User: A tyrosine on the DUF1027 domain-containing protein from Clostridium sp. lies against both the first and the fourth helix of a 91-residue minibinder. How does the binder sit around it?

Target: MKDIIVLNDKKYKIIDNYGNCIKIEEIESFLTSYFDIYDYICGDYAYDRLRLKGFCDKENKNLNKINDIKGYEKYISDLCSYKCKHFLLKKEKTK

Starting binder: MEEIFKVFDLALELAEKFAKAKNASEFKALLDEIYDKQKEIFDKLGLEDAKAKLEEKIKEAKSAKSKEERLEAFDEIMDYFLEEVYRKLRQ

Structure prediction before any mutation:
Amino acid sequence: MKDIIVLNDKKYKIIDNYGNCIKIEEIESFLTSYFDIYDYICGDYAYDRLRLKGFCDKENKNLNKINDIKGYEKYISDLCSYKCKHFLLKKEKTK
Amino acid sequence: MEEIFKVFDLALELAEKFAKAKNASEFKALLDEIYDKQKEIFDKLGLEDAKAKLEEKIKEAKSAKSKEERLEAFDEIMDYFLEEVYRKLRQ
Repeated sequence: MKDIIVLNDKKYKIIDNYGNCIKIEEIESFLTSYFDIYDYICGDYAYDRLRLKGFCDKENKNLNKINDIKGYEKYISDLCSYKCKHFLLKKEKTK
Repeated sequence: MEEIFKVFDLALELAEKFAKAKNASEFKALLDEIYDKQKEIFDKLGLEDAKAKLEEKIKEAKSAKSKEERLEAFDEIMDYFLEEVYRKLRQ
């Protein structure tokens, strides 16, 4: 089951929420304009503090080998070998 | 570890500056700042080979001409930096 949350007045679909670690105010404090170009926002607590990373769908003009969403599971696997808390959010399209 | 928190804070600071860099000239200035700050962390961690590779990546990034090329260069540098620090701190 997927839920919708609002961050900085934008809607995101919750794709993953391992460890139920989504805290809206905390995410908003780190979510700068740098992340506006990404289709996804990934967060993790591998080091007991929130770290954010942006990912792109293949249709995004800003897609590169570093930010491709296909690398998300490897990124988390490398980072969270022992099941660290993490999440993946997908930006909803504006109608 | 307090060092990793400084790395996370630096990454956010540099990402915000990247979002504000509107042209190649501002990006090149940012690259010099990135190198100065990241090499300091590599020096503290004793990562001399990683520092040399970082310098090469910074030099290559200065040839980026488009917004997309600048983003890819920035992403590659930030990913490399975090990966090397992460590897060191997990030893």

Expert: That is the target's Y34, which meets the binder's A15, F18, A19, F74 and D75. Binder helix 1 also runs past the target's F30, T32, Y47, R49 and R51, while helix 4 covers I37, Y38, N62, N64, I66 and L79 and returns to Y47. All structures and effects here are predictions from a model, with no experimental test behind them. Each mutant is compared with the current lead, initially the starting binder.

User: What does I4P+L12Q+S63K do?

Expert: It is predicted to weaken binding. In helix 1, P4 still rests on the target's Y47 and Q12 on its F30, while position 63 in helix 3 stays off the interface. The binder's F5 loses a backbone hydrogen bond to the target's R49, though D79 gains a salt bridge to K53. Polar glutamine may suit the F30 ring less than leucine does, but these changes cannot be separated.

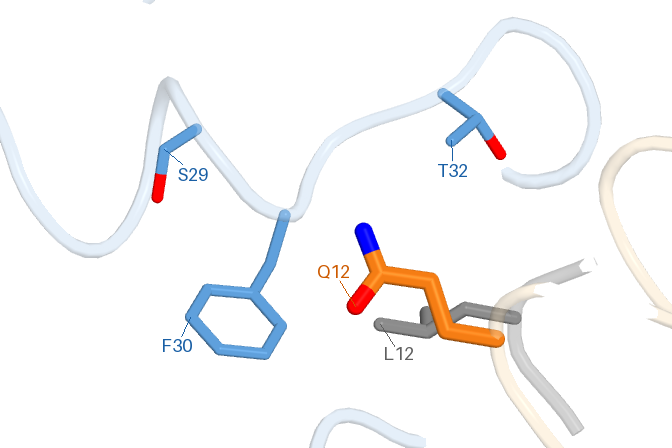
L12Q beside the target's S29, F30 and T32, with the old side chain gray, the new one orange and target residues blue. Each close-up shows one of several predicted models, with close polar atoms joined by dashes; a bond that most other predictions lack is treated as absent in the text.

User: And L82Q by itself?

Expert: Predicted binding is essentially unchanged. Leucine in helix 4 only grazes the target's R51, whereas glutamine lies against it. The closer contact brings no evident benefit, so the starting binder remains the current lead.

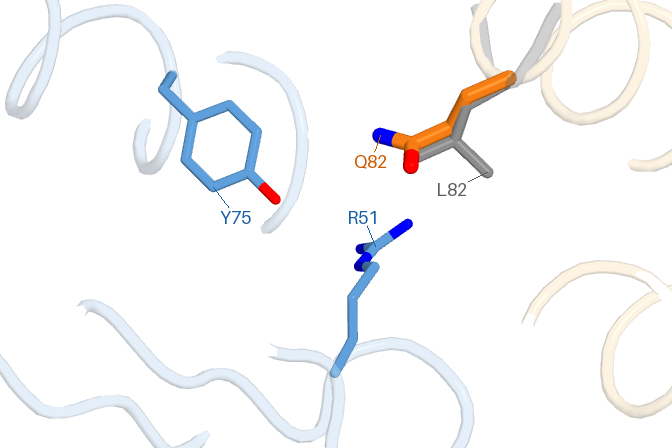
L82Q with the target's R51 and Y75.

User: How does F5S+L71W+D79K fare?

Expert: This mutant is expected to be a much weaker binder, and it has no reliable modelled pose. In the current lead, F5 lies on the target's R49, L71 on I37 and N62, and D79 on I66. Removing a ring, adding bulk and reversing a charge could each contribute.

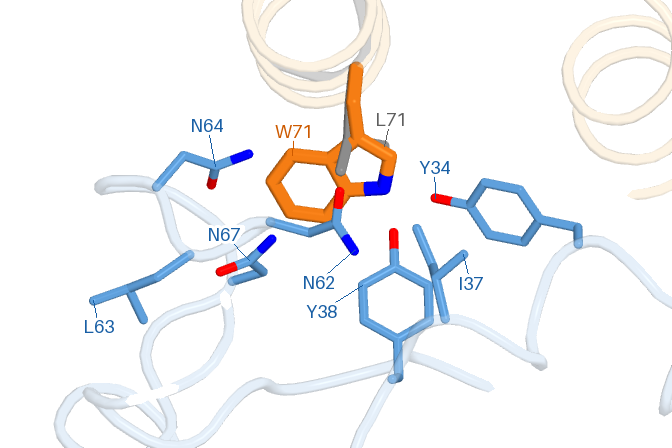
L71W laid onto the earlier design's pose, among the target's Y34, I37, Y38, N62 and N64.

User: What about E16R+D75W+Y86L?

Expert: It is predicted to bind far more weakly, again with no dependable placement. Originally the binder's E16 hydrogen-bonds to the target's T32, D75 does so to Y34, Y38 and N64, and Y86 leans on Y47 and L79. Tryptophan cannot accept hydrogen bonds as a carboxylate does, which is one plausible cause.

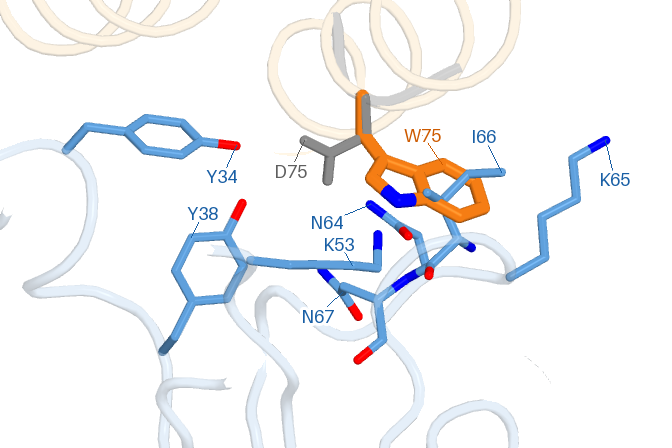
D75W laid onto the earlier design's pose, near the target's Y34, Y38, N64 and I66.

User: What happens with F8L+A15P+D75E?

Expert: The combination is predicted to strengthen binding greatly, and it becomes the current lead. The binder's L8 keeps the target's R49 and R51 but leaves Y47, and P15 sits on Y34 as alanine did. E75 gives up the hydrogen bond to Y34, keeps those to Y38 and N64, and adds N67. Nearby, the binder's E76 meets I66, D79 moves from I66 into a salt bridge with K53, and L82 reaches the target's L79. Glutamate's extra length may fit this polar patch better, although the credit belongs to the whole set.

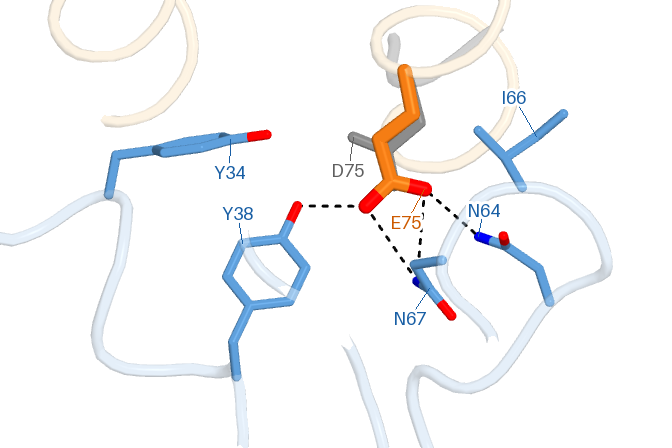
D75E with the target's Y34, Y38, N64, I66 and N67.

User: From there, what does F5L+L71W+Y86V do?

Expert: Binding is predicted to weaken sharply. Position 5 only brushes the target's R49 either way. W71 spreads onto the target's Y34 and Y38 as well as I37 and N62, but the binder's A19 loses Y34 and E72 loses N64, so the large ring may displace its neighbours. V86 keeps the target's L79 while losing tyrosine's contact with Y47 and its hydrogen bond to R51.

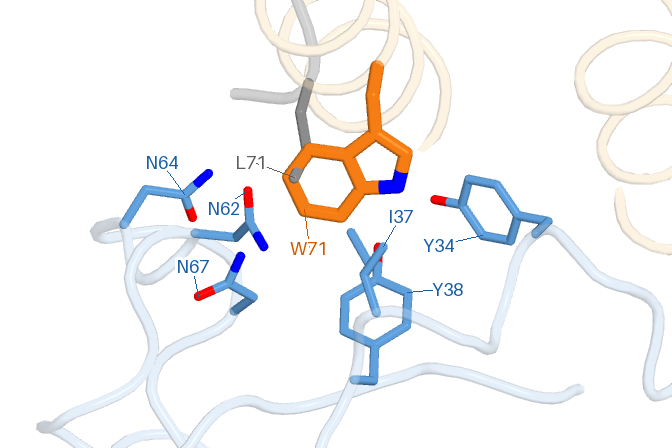
L71W among the target's Y34, I37, Y38, N62, N64 and N67.

User: And F5Y+E16D+Y86K?

Expert: The mutant is expected to bind about as well as the current lead, which stays. Y5 settles onto the target's R49, and D16 is as marginal to T32 as glutamate was. K86 leaves the target's Y47 and R51 but lies along D78 and L79, hydrogen-bonding to the D78 backbone. Tyrosine therefore seems replaceable here, at least in this company.

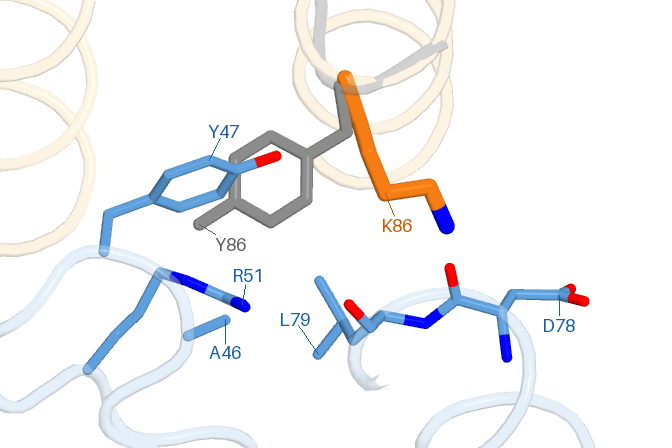
Y86K with the target's A46, Y47, R51, D78 and L79.

User: What is the prediction for A11L+L71S+R90E?

Expert: A much weaker binder is expected. L11 loses alanine's contact with the target's R51, and little S71 hardly reaches I37 and misses N62. E90 gives up arginine's hydrogen bond to the target's D78 backbone and puts a negative charge near that acid. Any of these could account for the drop.

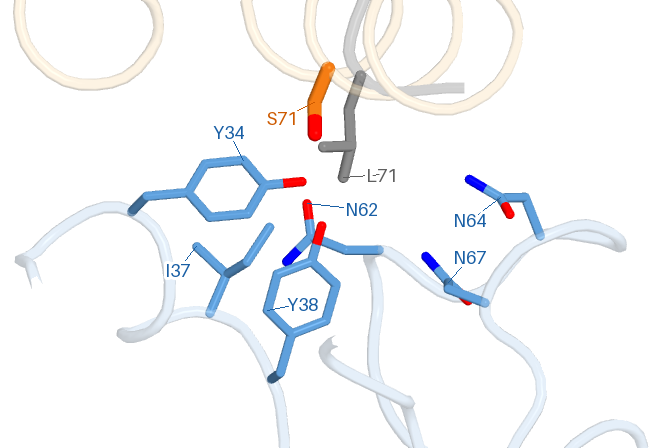
L71S near the target's Y34, I37, Y38 and N62.

User: How about I4Y+E72I+L89T?

Expert: It is predicted to bind much more weakly, and the contacts do not explain why. Y4 stays on the target's Y47, I72 extends from N64 to K65 and I66, and T89 adds a backbone hydrogen bond to Y47. The binder's Y86 shifts from Y47 to A46, but overall the mutant hardly lacks contacts.

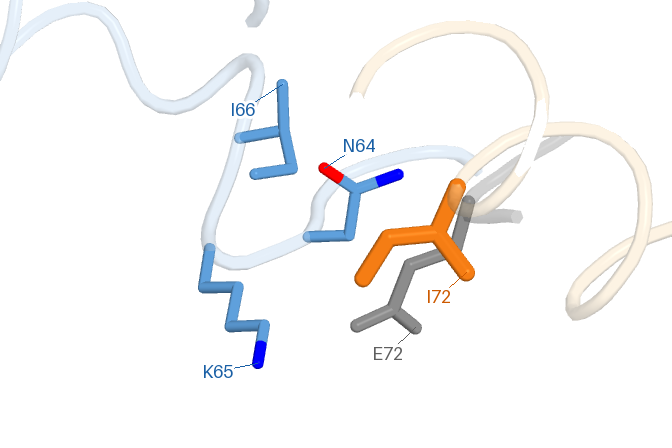
E72I beside the target's N64, K65 and I66.

User: What does E83I do alone?

Expert: It is predicted to strengthen binding and is carried forward in the current lead. The binder's E83 in helix 4 sits close to the target's D78, where like charges probably repel. Isoleucine removes that charge and packs against the target's D78 and L79. The binder's E16 also regains its hydrogen bond to T32, and D79 touches the target's Y75.

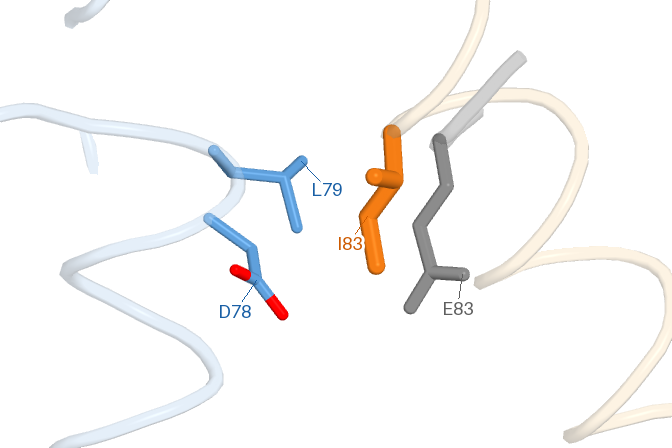
E83I with the target's D78 and L79.

User: And F5Q+L8Q+E68D?

Expert: Little change in binding is predicted, so the current lead stands. Q5 remains at the fringe of the target's R49, while Q8 lies on R49 without leucine's backbone hydrogen bond. D68 skims the target's K61 and N62. The binder's D9 loses its salt bridge to R49 and L71 slips off N62, suggesting that neither contact is indispensable.

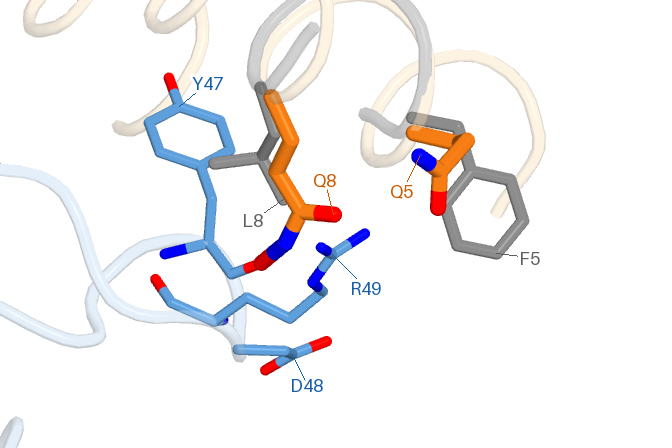
L8Q and F5Q near the target's Y47, D48 and R49.

User: What comes of F18P+E75Q+D79S?

Expert: Binding is predicted to weaken drastically, with no trustworthy pose. In the current lead, F18 rests on the target's Y34, E75 hydrogen-bonds to Y38, N64 and N67, and D79 pairs with K53. The mutant removes a ring and both charges, and its proline may distort helix 1. Their individual costs are unknown.

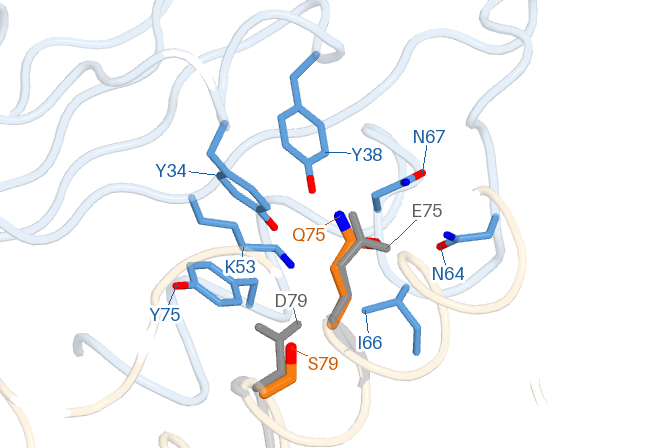
E75Q and D79S laid onto the earlier design's pose, near the target's Y38, K53, N64, N67 and Y75.

User: What about Y86M?

Expert: It is expected to be neither a stronger nor a weaker binder, and Y86 is retained. Methionine keeps the target's A46 and Y47 and adds a backbone hydrogen bond to Y47, while both it and the binder's I83 lose the target's L79. A long, flexible side chain can apparently stand in for the ring.

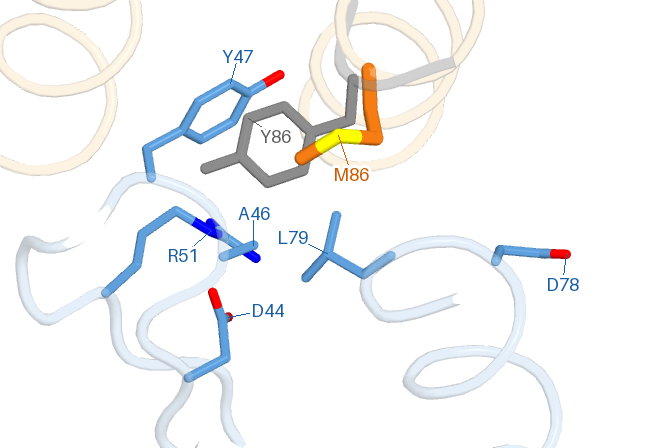
Y86M with the target's A46, Y47, R51, D78 and L79.

User: How does I4V+L71A+E72F compare?

Expert: This one is predicted to bind far more weakly. V4 still touches the target's Y47, and F72 adds I66 to glutamate's contacts with N64 and K65. A71, however, reaches neither I37 nor N62. The vacated space is a likely cost, though both hydrophobic replacements of the binder's E72 also occur in much poorer mutants.

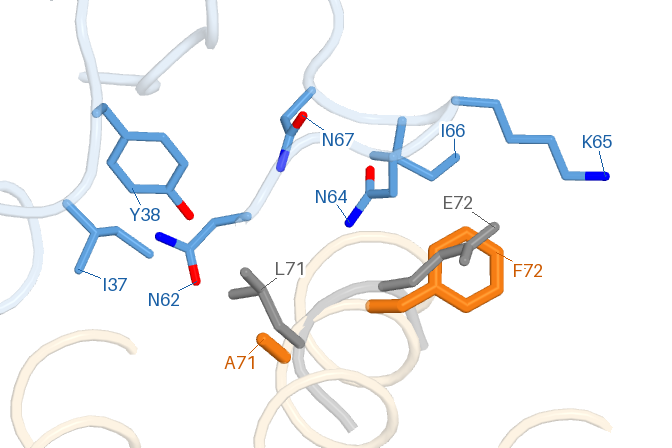
E72F and L71A near the target's I37, N62, N64, K65 and I66.

User: And L71V with nothing else?

Expert: That is predicted to weaken binding. Valine keeps the target's I37 but falls short of N62. Farther away, the binder's V7, L82 and V85 meet the target's Y47, L89 leaves it, and I83 loses the target's L79. This isolates position 71, where leucine's length and shape presumably seat helix 4 better.

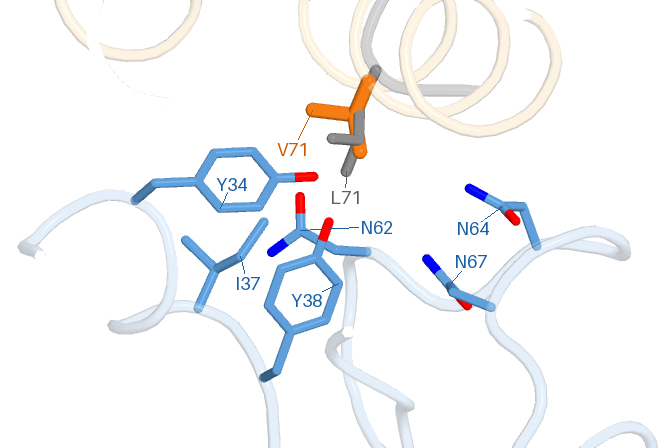
L71V near the target's Y34, I37, Y38 and N62.

User: What does I4P+D79L+L82Q do?

Expert: The mutant is predicted to bind more tightly and becomes the current lead. P4 stays on the target's Y47, now joined by V7. The binder's L79 trades aspartate's salt bridge with K53 for packing on the target's I66 as well as Y75, both suitable partners for leucine. Q82 hydrogen-bonds to the target's R51 and touches its L79, and Y86 gains a hydrogen bond to S81. Since L82Q was neutral earlier and I4P appeared in a poorer mutant, D79L is a tempting explanation, but it is never tried alone.

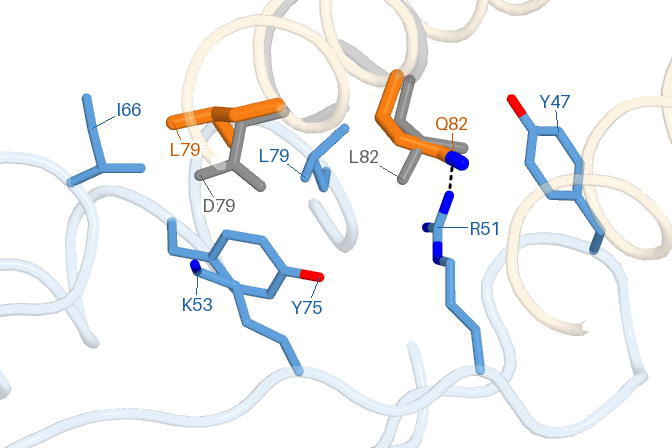
D79L and L82Q with the target's Y47, R51, K53, I66, Y75 and L79.

User: And E16A+L71V+I83L?

Expert: It is expected to be a weaker binder. A16 loses the target's T32 and V71 again misses N62, while L83 keeps isoleucine's contacts with the target's D78 and L79. The binder's D9 also loses its salt bridge to R49. The result agrees with L71V alone, though the other changes may contribute.

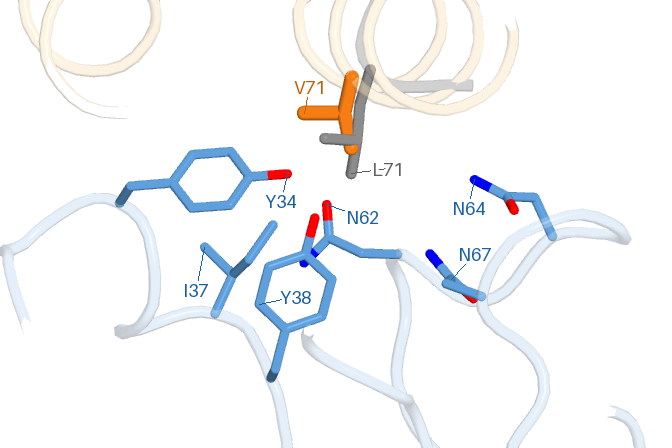
L71V beside the target's I37, Y38, N62 and N64.

User: Which design comes out best overall?

Expert: The one carrying I4P+F8L+A15P+D75E+D79L+L82Q+E83I, which has a confidently modelled interface and is predicted to bind far more tightly than the start.

Final binder: MEEPFKVLDLALELPEKFAKAKNASEFKALLDEIYDKQKEIFDKLGLEDAKAKLEEKIKEAKSAKSKEERLEAFEEIMLYFQIEVYRKLRQ

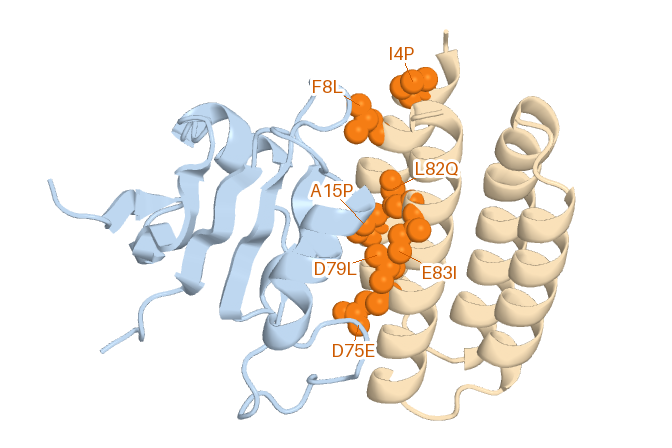
The whole final complex, with the target pale blue, the binder pale orange and side chains that differ from the start as orange spheres.

User: So what does this target want from a binder?

Expert: The predictions favor nonpolar cover for the target's Y34, supplied by the binder's P15, F18, A19 and F74, and for Y47, supplied by P4, V7, L8, Y86 and L89. The clearest preferences lie along helix 4. Leucine at 71 suits the target's I37 and N62, and an uncharged, hydrophobic residue at 83 suits its D78 and L79. Both have support from single changes.

From combined changes, the predictions also favor glutamate at 75 facing the target's Y38, N64 and N67, and leucine at 79 against its I66 and Y75. Binder position 82 accepts leucine or glutamine beside the target's R51, and 86 accepts several long side chains.

They argue against shortening L71 or placing an acid near the target's D78. Less certainly, they disfavor tryptophan at 71, hydrophobic residues at 72 and losing the carboxylate at 75. Extra contacts alone are no guarantee of tighter predicted binding.